# Mutating an antibody against protein adenylyltransferase

The target is protein adenylyltransferase: MLTFKEIAGKTEENIEKIKKYGVKRIGVFGSYVRNEQKSESDIDILVEFEKGKKTFDNYMDLKFFLEGLFKRKVDLVVIEAIKSDLKPYILGSVKYASGV

The starting antibody Fv, numbered sequentially along each chain: VH: QVQLVQSGAEVKKPGASVKVSCKASGYTSTIKYMNWMRQAPGQGLEWMGWIYGDPDRITYADKFQGRVTFTLDTSISTAYMELSRLRSDDTAVYYCARIEFGEFFSGLVISIWGQGTLVTVSS VL: DVVMTQSPLSLPVTLGQPASISCRSSQSLVHPYYGEDLHWYLQKPGQSPQLLIYLVSNRYSGVPDRFSGSGSGTDFTLKISRVEAEDVGVYYCMQASHEPYTFGQGTKLEIK

Co-folded model of the target and the binder:
């Protein structure tokens, strides 16, 4: 069963490719961070793009790259699109990739 | 500005196929995806599905599964929708449409539509 | 499939008066993290649909502020504060929260 540690490790190993999509920060949240995922659970990924890099092409290319990397569906969530009342809870729980 | 220019009207007999083209112009990027809709005369809009990239990222609405094929030719910035085994109730205006982001990426929305292609299937 | 039901289907309005169109979905459109993928389009006579409102309440670029959208869950409303002659056409709500994406039946707005 896919785990948070595996997701985090693969993300960090590929951070330079991920940054080429214009990514400023990327993190995991949701069930995988809480160790509540099921074997078919989608991976909730939070992304922040660099200024001027938030484009549909970068978003979709990143989403499909991550899905290929994790062999799972990815719910790729852009930080600016989160409902305002949920934003503090998601940002409070997200585990950002190291590689700064 | 991105514009979507579709191929001209077609008249087909039942059992034939039709291939509608949709060329993106006024845009410097190669097209990567397209939505397809149709509208029967005097009726509402119906989503047919979408394609992103080459064919392993295609969704066909169940109603059209097995009869419709979406393709992209990135070298000429053109998307295609082919519908086979045409029936008289396939008479409709067919639209291609693209998703764009708002200025602040507040949502994914179909905002750019082609002019439509009338396909008439006469019995 | 999510069924989108619009009301009314025919909407004659006196020029300069307000108009309101209801859209109901057979399933909740609530997204866990985003706003509902509920959008409004206007199809003027002989034209392709054009986007008016996206994600329930956001006006698309160039859309006059007399258009507004509201709602949540399964119930949504498009309002026009003062109808103008250029507003004539068929209005559609559309959901993209669930595949297949589906449209309402349309509301034909006419000046009486």
């Amino acid at each position: 069963m896919l785990t948070f540690k595996e997701i985090a490790g693969k993300t960090e190993e590929n951070i330079e490719k991920i940054k080429k999509y214009g990514v400023k920060r990327i993190g995991v949240f949701g069930s995988y961070v809480r160790n509540e995922q099921k074997s078919e659970s989608d991976i909730d990924i939070l992304v922040e793009f660099e200024k001027g890099k938030k484009t549909f092409d970068n978003y979709m290319d990143l989403k499909f790259f991550l899905e290929g990397l994790f062999k799972r569906k990815v719910d790729l969530v852009v930080i600016e699109a989160i409902k305002s009342d949920l934003k503090p809870y998601i940002l409070g729980s997200v585990k950002y990739a190291s590689g700064v | 500005q991105v514009q979507l220019v579709q191929s001209g009207a077609e008249v087909k007999k039942p059992g034939a196929s039709v291939k509608v083209s949709c060329k993106a112009s006024g845009y410097t990027s190669t097209i990567k995806y397209m939505n397809w809709m149709r509208q029967a005369p005097g009726q509402g809009l119906e989503w047919m599905g979408w394609i992103y990239g080459d064919p392993d990222r295609i969704t066909y609405a169940d109603k059209f599964q097995g009869r419709v094929t979406f393709t992209l030719d990135t070298s000429i910035s053109t998307a295609y929708m082919e519908l086979s085994r045409l029936r008289s109730d396939d008479t409709a205006v067919y639209y291609c449409a693209r998703i764009e982001f708002g200025e602040f990426f507040s949502g994914l929305v179909i905002s750019i539509w082609g002019q439509g292609t009338l396909v008439t299937v006469s019995s | 499939d999510v069924v989108m039901t619009q009301s009314p289907l025919s909407l004659p309005v006196t020029l300069g008066q307000p108009a309101s169109i209801s859209c109901r979905s057979s399933q909740s459109l609530v997204h866990p993290y985003y706003g509902e993928d509920l959008h409004w389009y206007l199809q003027k006579p002989g034209q392709s649909p054009q986007l008016l409102i996206y994600l329930v309440s956001n006006r698309y670029s160039g859309v006059p502020d007399r258009f507004s959208g509201s709602g949540s869950g399964t119930d949504f409303t498009l309002k026009i504060s003062r109808v103008e002659a250029e507003d004539v056409g068929v209005y559609y709500c559309m959901q993209a929260s669930h595949e297949p994406y589906t449209f309402g039946q349309g509301t034909k707005l006419e000046i009486k």

Every structure and outcome here comes from computational prediction, and none is an experimental measurement.

1. Heavy-chain Phe105, in CDR-H3, has no consistent contact with the target. In the model, does mutating phenylalanine 105 to glutamate tighten or loosen the complex? Neither; it is about unchanged, so the parent sequence, our best so far, stays. The glutamate only grazes target Glu80 and Ala81, probably too lightly to matter.

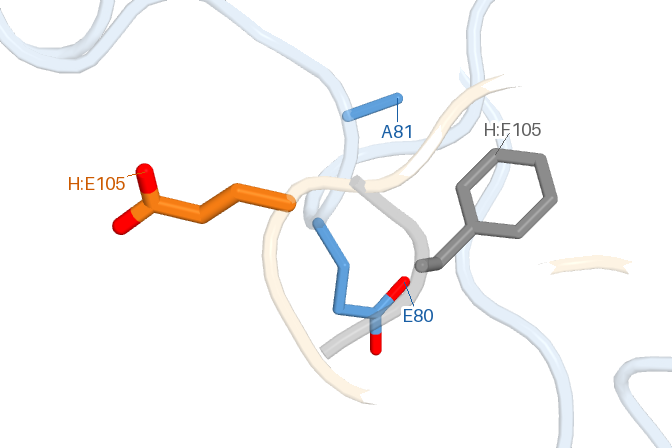
Heavy-chain phenylalanine 105 (gray, overlaid on the new pose) to glutamate (orange), with target Glu80 and Ala81 (blue). Here and below, any dashes link polar atoms that lie close in one sampled model; the text follows the consensus of the predictions, so the two can differ.

2. Heavy-chain Ile99 rests against target Phe56, and light-chain His31 makes a backbone hydrogen bond with target Lys83. Is predicted binding impaired by mutating isoleucine 99 to alanine and histidine 31 to isoleucine? No, it's preserved, and the parent sequence stands. Alanine still reaches Phe56, while position 31 loses its bond, which appears dispensable here.

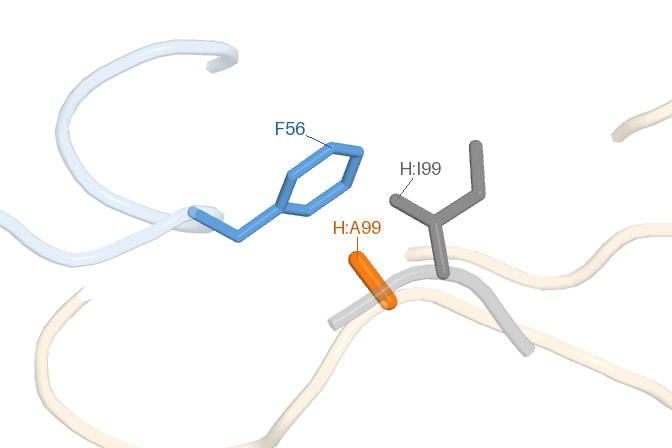
Heavy-chain isoleucine 99 to alanine, beside target Phe56.

3. Light-chain Tyr33, in CDR-L1, sits among target Phe29, Asp44, Val77 and Ile90, hydrogen bonding to Asp44 and, backbone to backbone, to Lys83. Does tyrosine 33 to phenylalanine, with heavy-chain phenylalanine 105 to glutamate, improve predicted recognition? No; recognition is unaffected, and neither is kept. Glu105 makes no stable contact. Phe33 loses Val77 and the Asp44 bond but keeps the rest, suggesting the hydroxyl is optional.

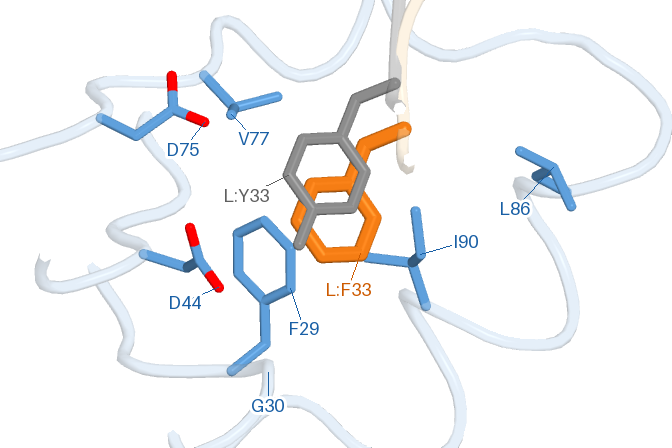
Light-chain tyrosine 33 to phenylalanine, among target Phe29, Asp44, Val77 and Ile90.

4. Heavy-chain Tyr52, in CDR-H2, lies against target Met60 and Phe64 and hydrogen bonds to Asp61. Does tyrosine 52 to histidine tighten or loosen the modelled complex? Neither, so the parent sequence remains. Histidine retains only Phe64, but heavy-chain Tyr33 picks up target Asp57, Met60 and the Asp61 bond, which may compensate.

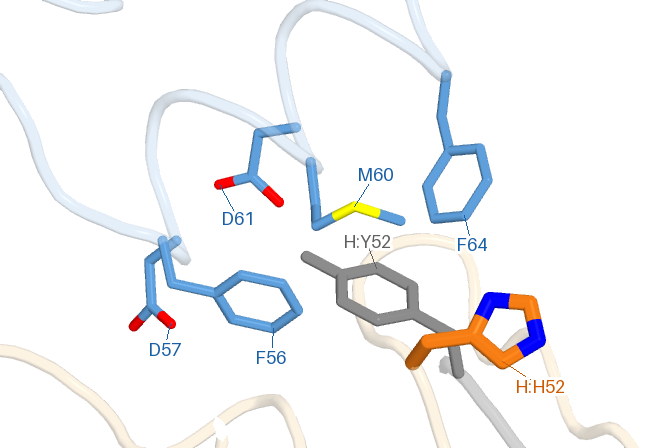
Heavy-chain tyrosine 52 to histidine, facing target Met60, Asp61 and Phe64.

5. Heavy-chain Tyr27 has no lasting target contact, and heavy-chain Phe104 just brushes target Lys54 and Glu80. Do tyrosine 27 to arginine and phenylalanine 104 to glutamate impair predicted binding? No, it's preserved, though neither is adopted. Neither new residue engages the target, and light-chain His31 again loses its Lys83 bond without evident cost.

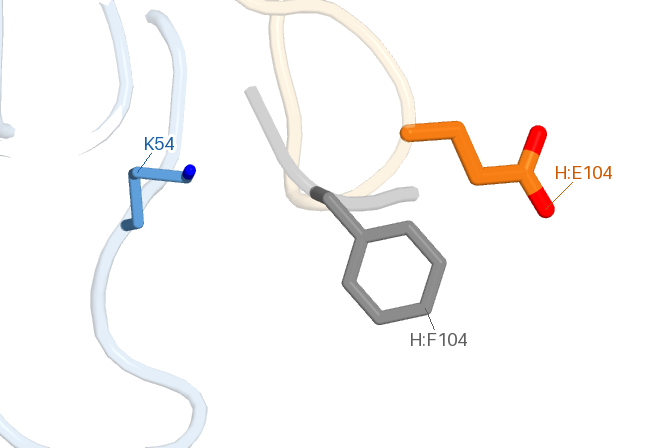
Heavy-chain phenylalanine 104 to glutamate, near target Lys54.

6. Heavy-chain Tyr52 meets target Met60, Asp61 and Phe64, while light-chain Gly35 skims target Lys83. Do tyrosine 52 to valine and glycine 35 to glutamate improve modelled recognition? No; it is much the same, and the parent sequence stays. Valine keeps just Phe64, and glutamate remains at the fringe of Lys83, forming no salt bridge despite their opposite charges.

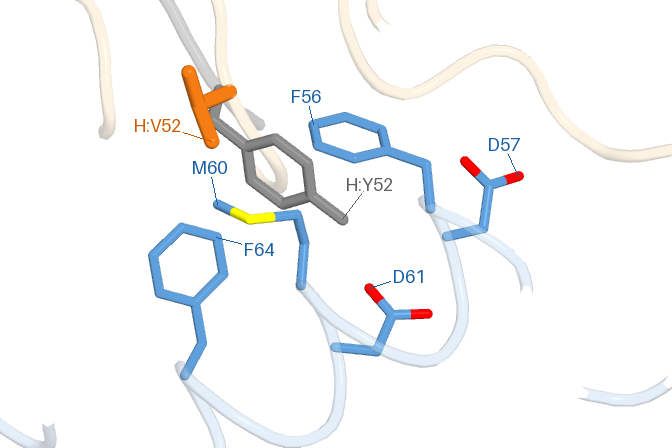
Heavy-chain tyrosine 52 to valine, facing target Met60, Asp61 and Phe64.

7. Light-chain Tyr34 covers target Val77 and Ala81 and hydrogen bonds to the Leu76 backbone. Does tyrosine 34 to glycine, with heavy-chain phenylalanine 105 to glutamate, tighten or loosen the computed complex? Neither, and both are set aside. Gly34 makes a backbone hydrogen bond with target Lys83, while Glu105 bonds to the backbones of target Gly52 and Lys54. These may offset the missing ring.

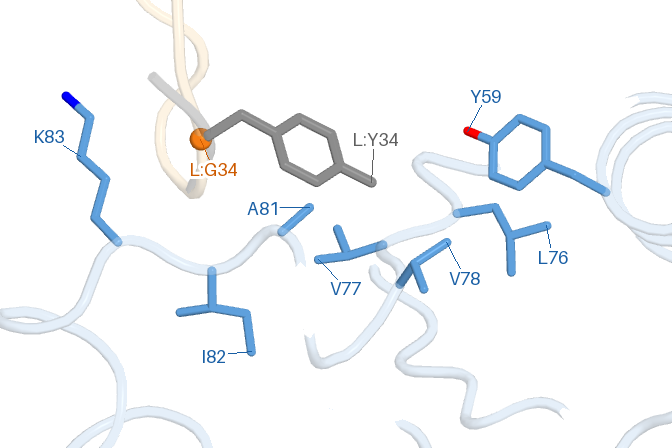
Light-chain tyrosine 34 to glycine, with target Leu76, Val77, Ala81 and Lys83.

8. Light-chain Val30, in CDR-L1, makes only glancing contact with target Lys83. Is predicted binding impaired by valine 30 to glutamate? Not at all; it's greatly enhanced, and the mutation joins the parent sequence. Glu30 has no steady partner, though heavy-chain Tyr52 gains a hydrogen bond to the target's Asp57 backbone. Longer-range attraction to Lys83 is conceivable, but the contacts don't explain so large a gain.

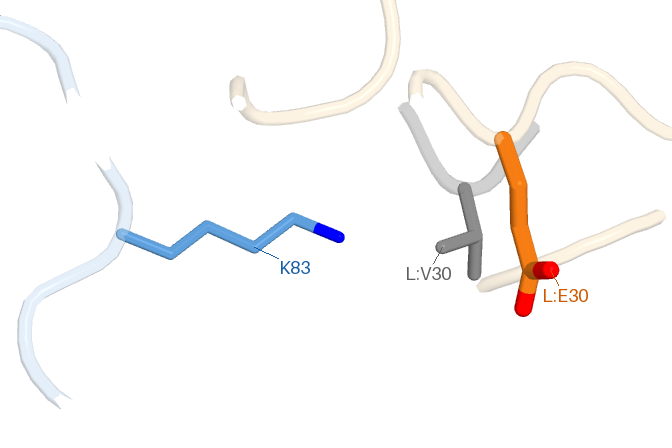
Light-chain valine 30 to glutamate, near target Lys83.

9. Heavy-chain Tyr33, in CDR-H1, leans on target Phe56. Does tyrosine 33 to alanine improve predicted recognition? No, recognition worsens sharply, and tyrosine stays. Alanine still touches Phe56, but a methyl group probably covers it less well than a ring. CDR-H3 contacts also shift: heavy-chain Phe104 leaves target Val78, while heavy-chain Phe101 meets target Lys54, Thr55 and Phe56.

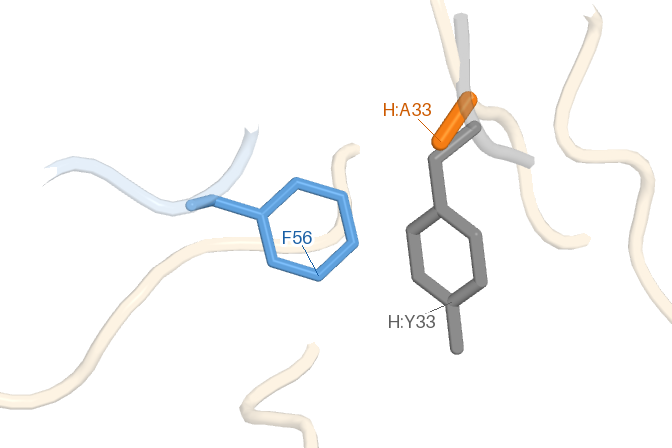
Heavy-chain tyrosine 33 to alanine, beside target Phe56.

10. Heavy-chain Ile99, in CDR-H3, also borders target Phe56. In the model, does isoleucine 99 to lysine tighten or loosen the complex? Neither, so isoleucine remains. Lysine maintains the contact, plausibly through its hydrocarbon stem, and heavy-chain Phe105 adds one with target Lys54. Together with trial 2, this suggests a tolerant position.

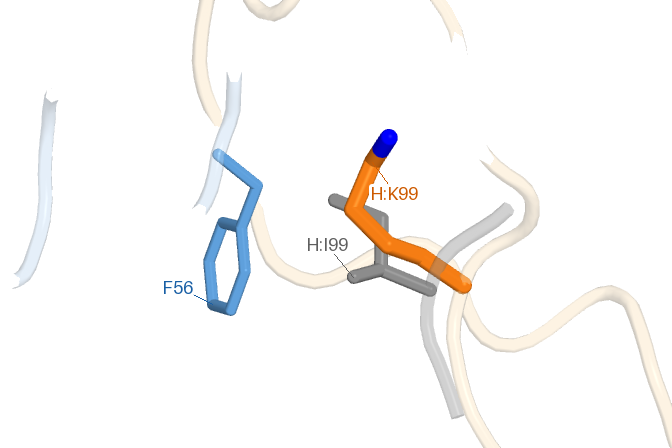
Heavy-chain isoleucine 99 to lysine, beside target Phe56.

11. Heavy-chain Tyr27, in CDR-H1, has no regular partner on the target. Is predicted binding impaired by tyrosine 27 to isoleucine? Yes, impaired, and the mutation is dropped. Isoleucine finds no partner either, yet CDR-H3 contacts rearrange, with heavy-chain Phe104 again losing target Val78. The effect seems indirect, and a ring is not clearly required, since arginine is tolerated in trial 5's pair.

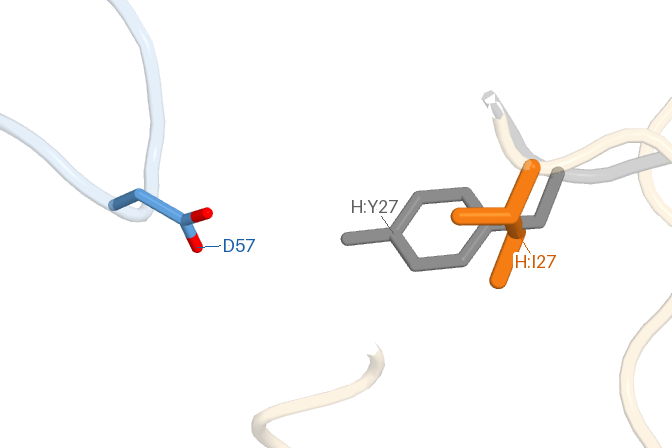
Heavy-chain tyrosine 27 to isoleucine, with target Asp57.

12. Heavy-chain Thr30 grazes target Asp57, and heavy-chain Gly102 brushes target Lys54, Thr55 and Phe56. Do threonine 30 to arginine and glycine 102 to threonine improve computed recognition? No, it worsens, and both are discarded. Arg30 still only grazes Asp57, Thr102 brushes just Lys54, and heavy-chain Phe104 loses target Val78 despite gains elsewhere. Replacing a flexible glycine may distort CDR-H3, but either mutation could be responsible.

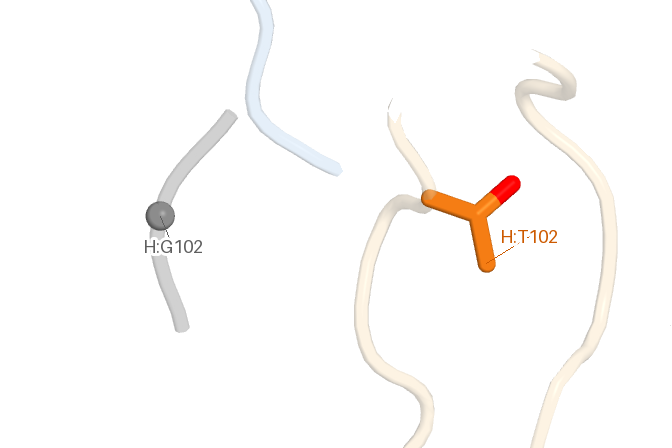
Heavy-chain glycine 102 to threonine, with the old binder overlaid on the new pose.

13. Heavy-chain Arg57 lies against target Phe64, and heavy-chain Phe105 now rests on target Glu80 and Ala81. Do arginine 57 to lysine and phenylalanine 105 to tyrosine tighten or loosen the modelled complex? They tighten it, and both enter the parent sequence. Lys57 keeps Phe64, while Tyr105 contacts target Lys54 and Glu80. A more polar ring may suit those charged neighbours, though the two mutations' effects can't be separated.

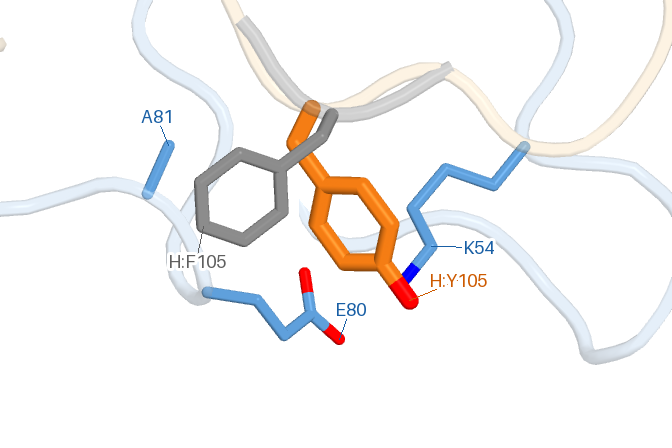
Heavy-chain phenylalanine 105 to tyrosine, with target Lys54, Glu80 and Ala81.

14. Heavy-chain Glu103 lightly touches target Lys54, as light-chain Gly35 does target Lys83. Is predicted binding impaired by glutamate 103 to lysine and glycine 35 to tyrosine? Yes, severely, so neither is kept. Tyr35 settles against Lys83 and bonds to the target's Ser84 backbone, while Lys103 merely skims target Tyr59. Heavy-chain Phe104 loses its backbone bond to Lys54 and its contact with target Thr55, and heavy-chain Lys32 leaves target Asp57. Charge repulsion near Lys54 could unsettle CDR-H3, although the bulky tyrosine may contribute.

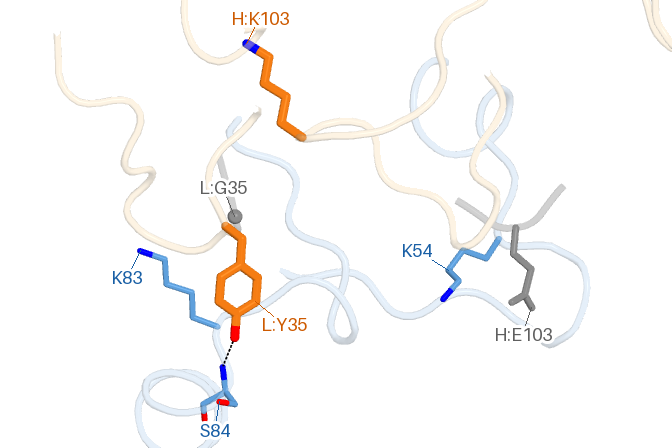
Light-chain glycine 35 to tyrosine and heavy-chain glutamate 103 to lysine, with target Lys54, Lys83 and Ser84.

15. Light-chain Tyr34 still covers target Val77 and Ala81. Does tyrosine 34 to tryptophan improve predicted recognition? No, recognition worsens, and the parent sequence stands. Tryptophan reaches the same residues, while heavy-chain Tyr105 loses target Glu80. The larger ring may crowd this patch.

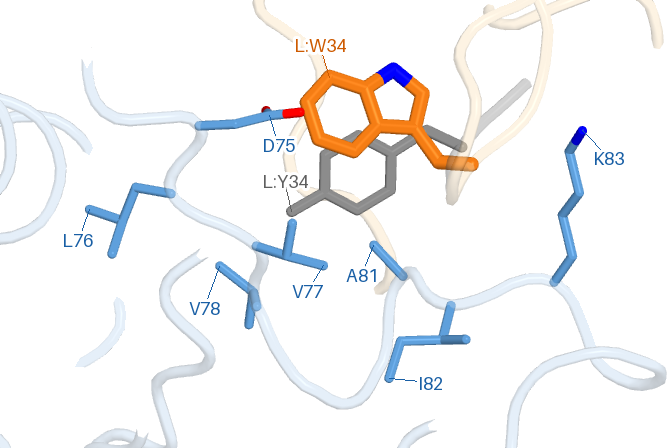
Light-chain tyrosine 34 to tryptophan, over target Val77 and Ala81.

16. Heavy-chain Leu108 adjoins target Phe56, and light-chain Tyr34 meets target Val77 and Ala81. Do leucine 108 to isoleucine and tyrosine 34 to leucine tighten or loosen the modelled complex? They tighten it, and both are kept. Each retains its partners, while light-chain Tyr33 loses Val77. A better hydrophobic fit is plausible, but the contacts neither explain the gain nor single out one mutation.

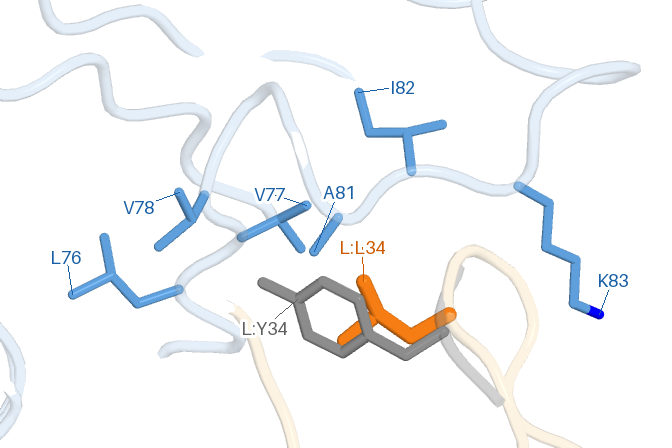
Light-chain tyrosine 34 to leucine, over target Val77 and Ala81.

The best design combines the mutations from trials 8, 13 and 16, and is predicted to bind far better than the start, with a confidently modelled interface: VH: QVQLVQSGAEVKKPGASVKVSCKASGYTSTIKYMNWMRQAPGQGLEWMGWIYGDPDKITYADKFQGRVTFTLDTSISTAYMELSRLRSDDTAVYYCARIEFGEFYSGIVISIWGQGTLVTVSS VL: DVVMTQSPLSLPVTLGQPASISCRSSQSLEHPYLGEDLHWYLQKPGQSPQLLIYLVSNRYSGVPDRFSGSGSGTDFTLKISRVEAEDVGVYYCMQASHEPYTFGQGTKLEIK

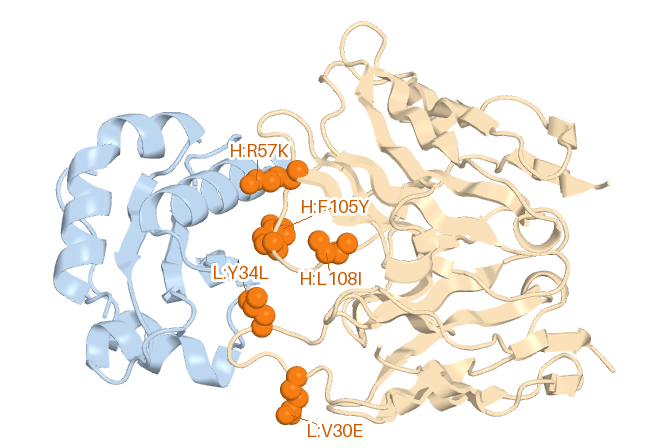
The final complex, with the target pale blue, the binder pale orange and the mutated side chains as orange spheres.

So what does this target want? The predictions favor hydrophobic cover for its helical residues Phe56, Met60 and Phe64. Heavy-chain Tyr33, Ile99, Phe104 and Ile108 surround Phe56, with a ring preferred over alanine at 33 and more freedom at 99. Heavy-chain Trp50, Tyr52, Pro55 and Lys57 meet Phe64, with smaller residues tolerated at 52, and heavy-chain Lys32 supplies a positive partner for target Asp61.

On the light chain, the predictions favor an aromatic ring at 33 against target Phe29 and Ile90, and glutamate at 30, the only mutation to bring a gain on its own. Light-chain Leu34 over target Val77 and Ala81, and heavy-chain Tyr105 beside target Lys54 and Glu80, are each favored as part of a pair.

The predictions argue against alanine at heavy-chain 33, isoleucine at heavy-chain 27, tryptophan at light-chain 34, and the pairs from trials 12 and 14. Most of these cost heavy-chain Phe104 some contact. Although that residue is replaceable early on, when it hardly reaches the target, its later seat against target Lys54, Thr55 and Val78 looks worth preserving.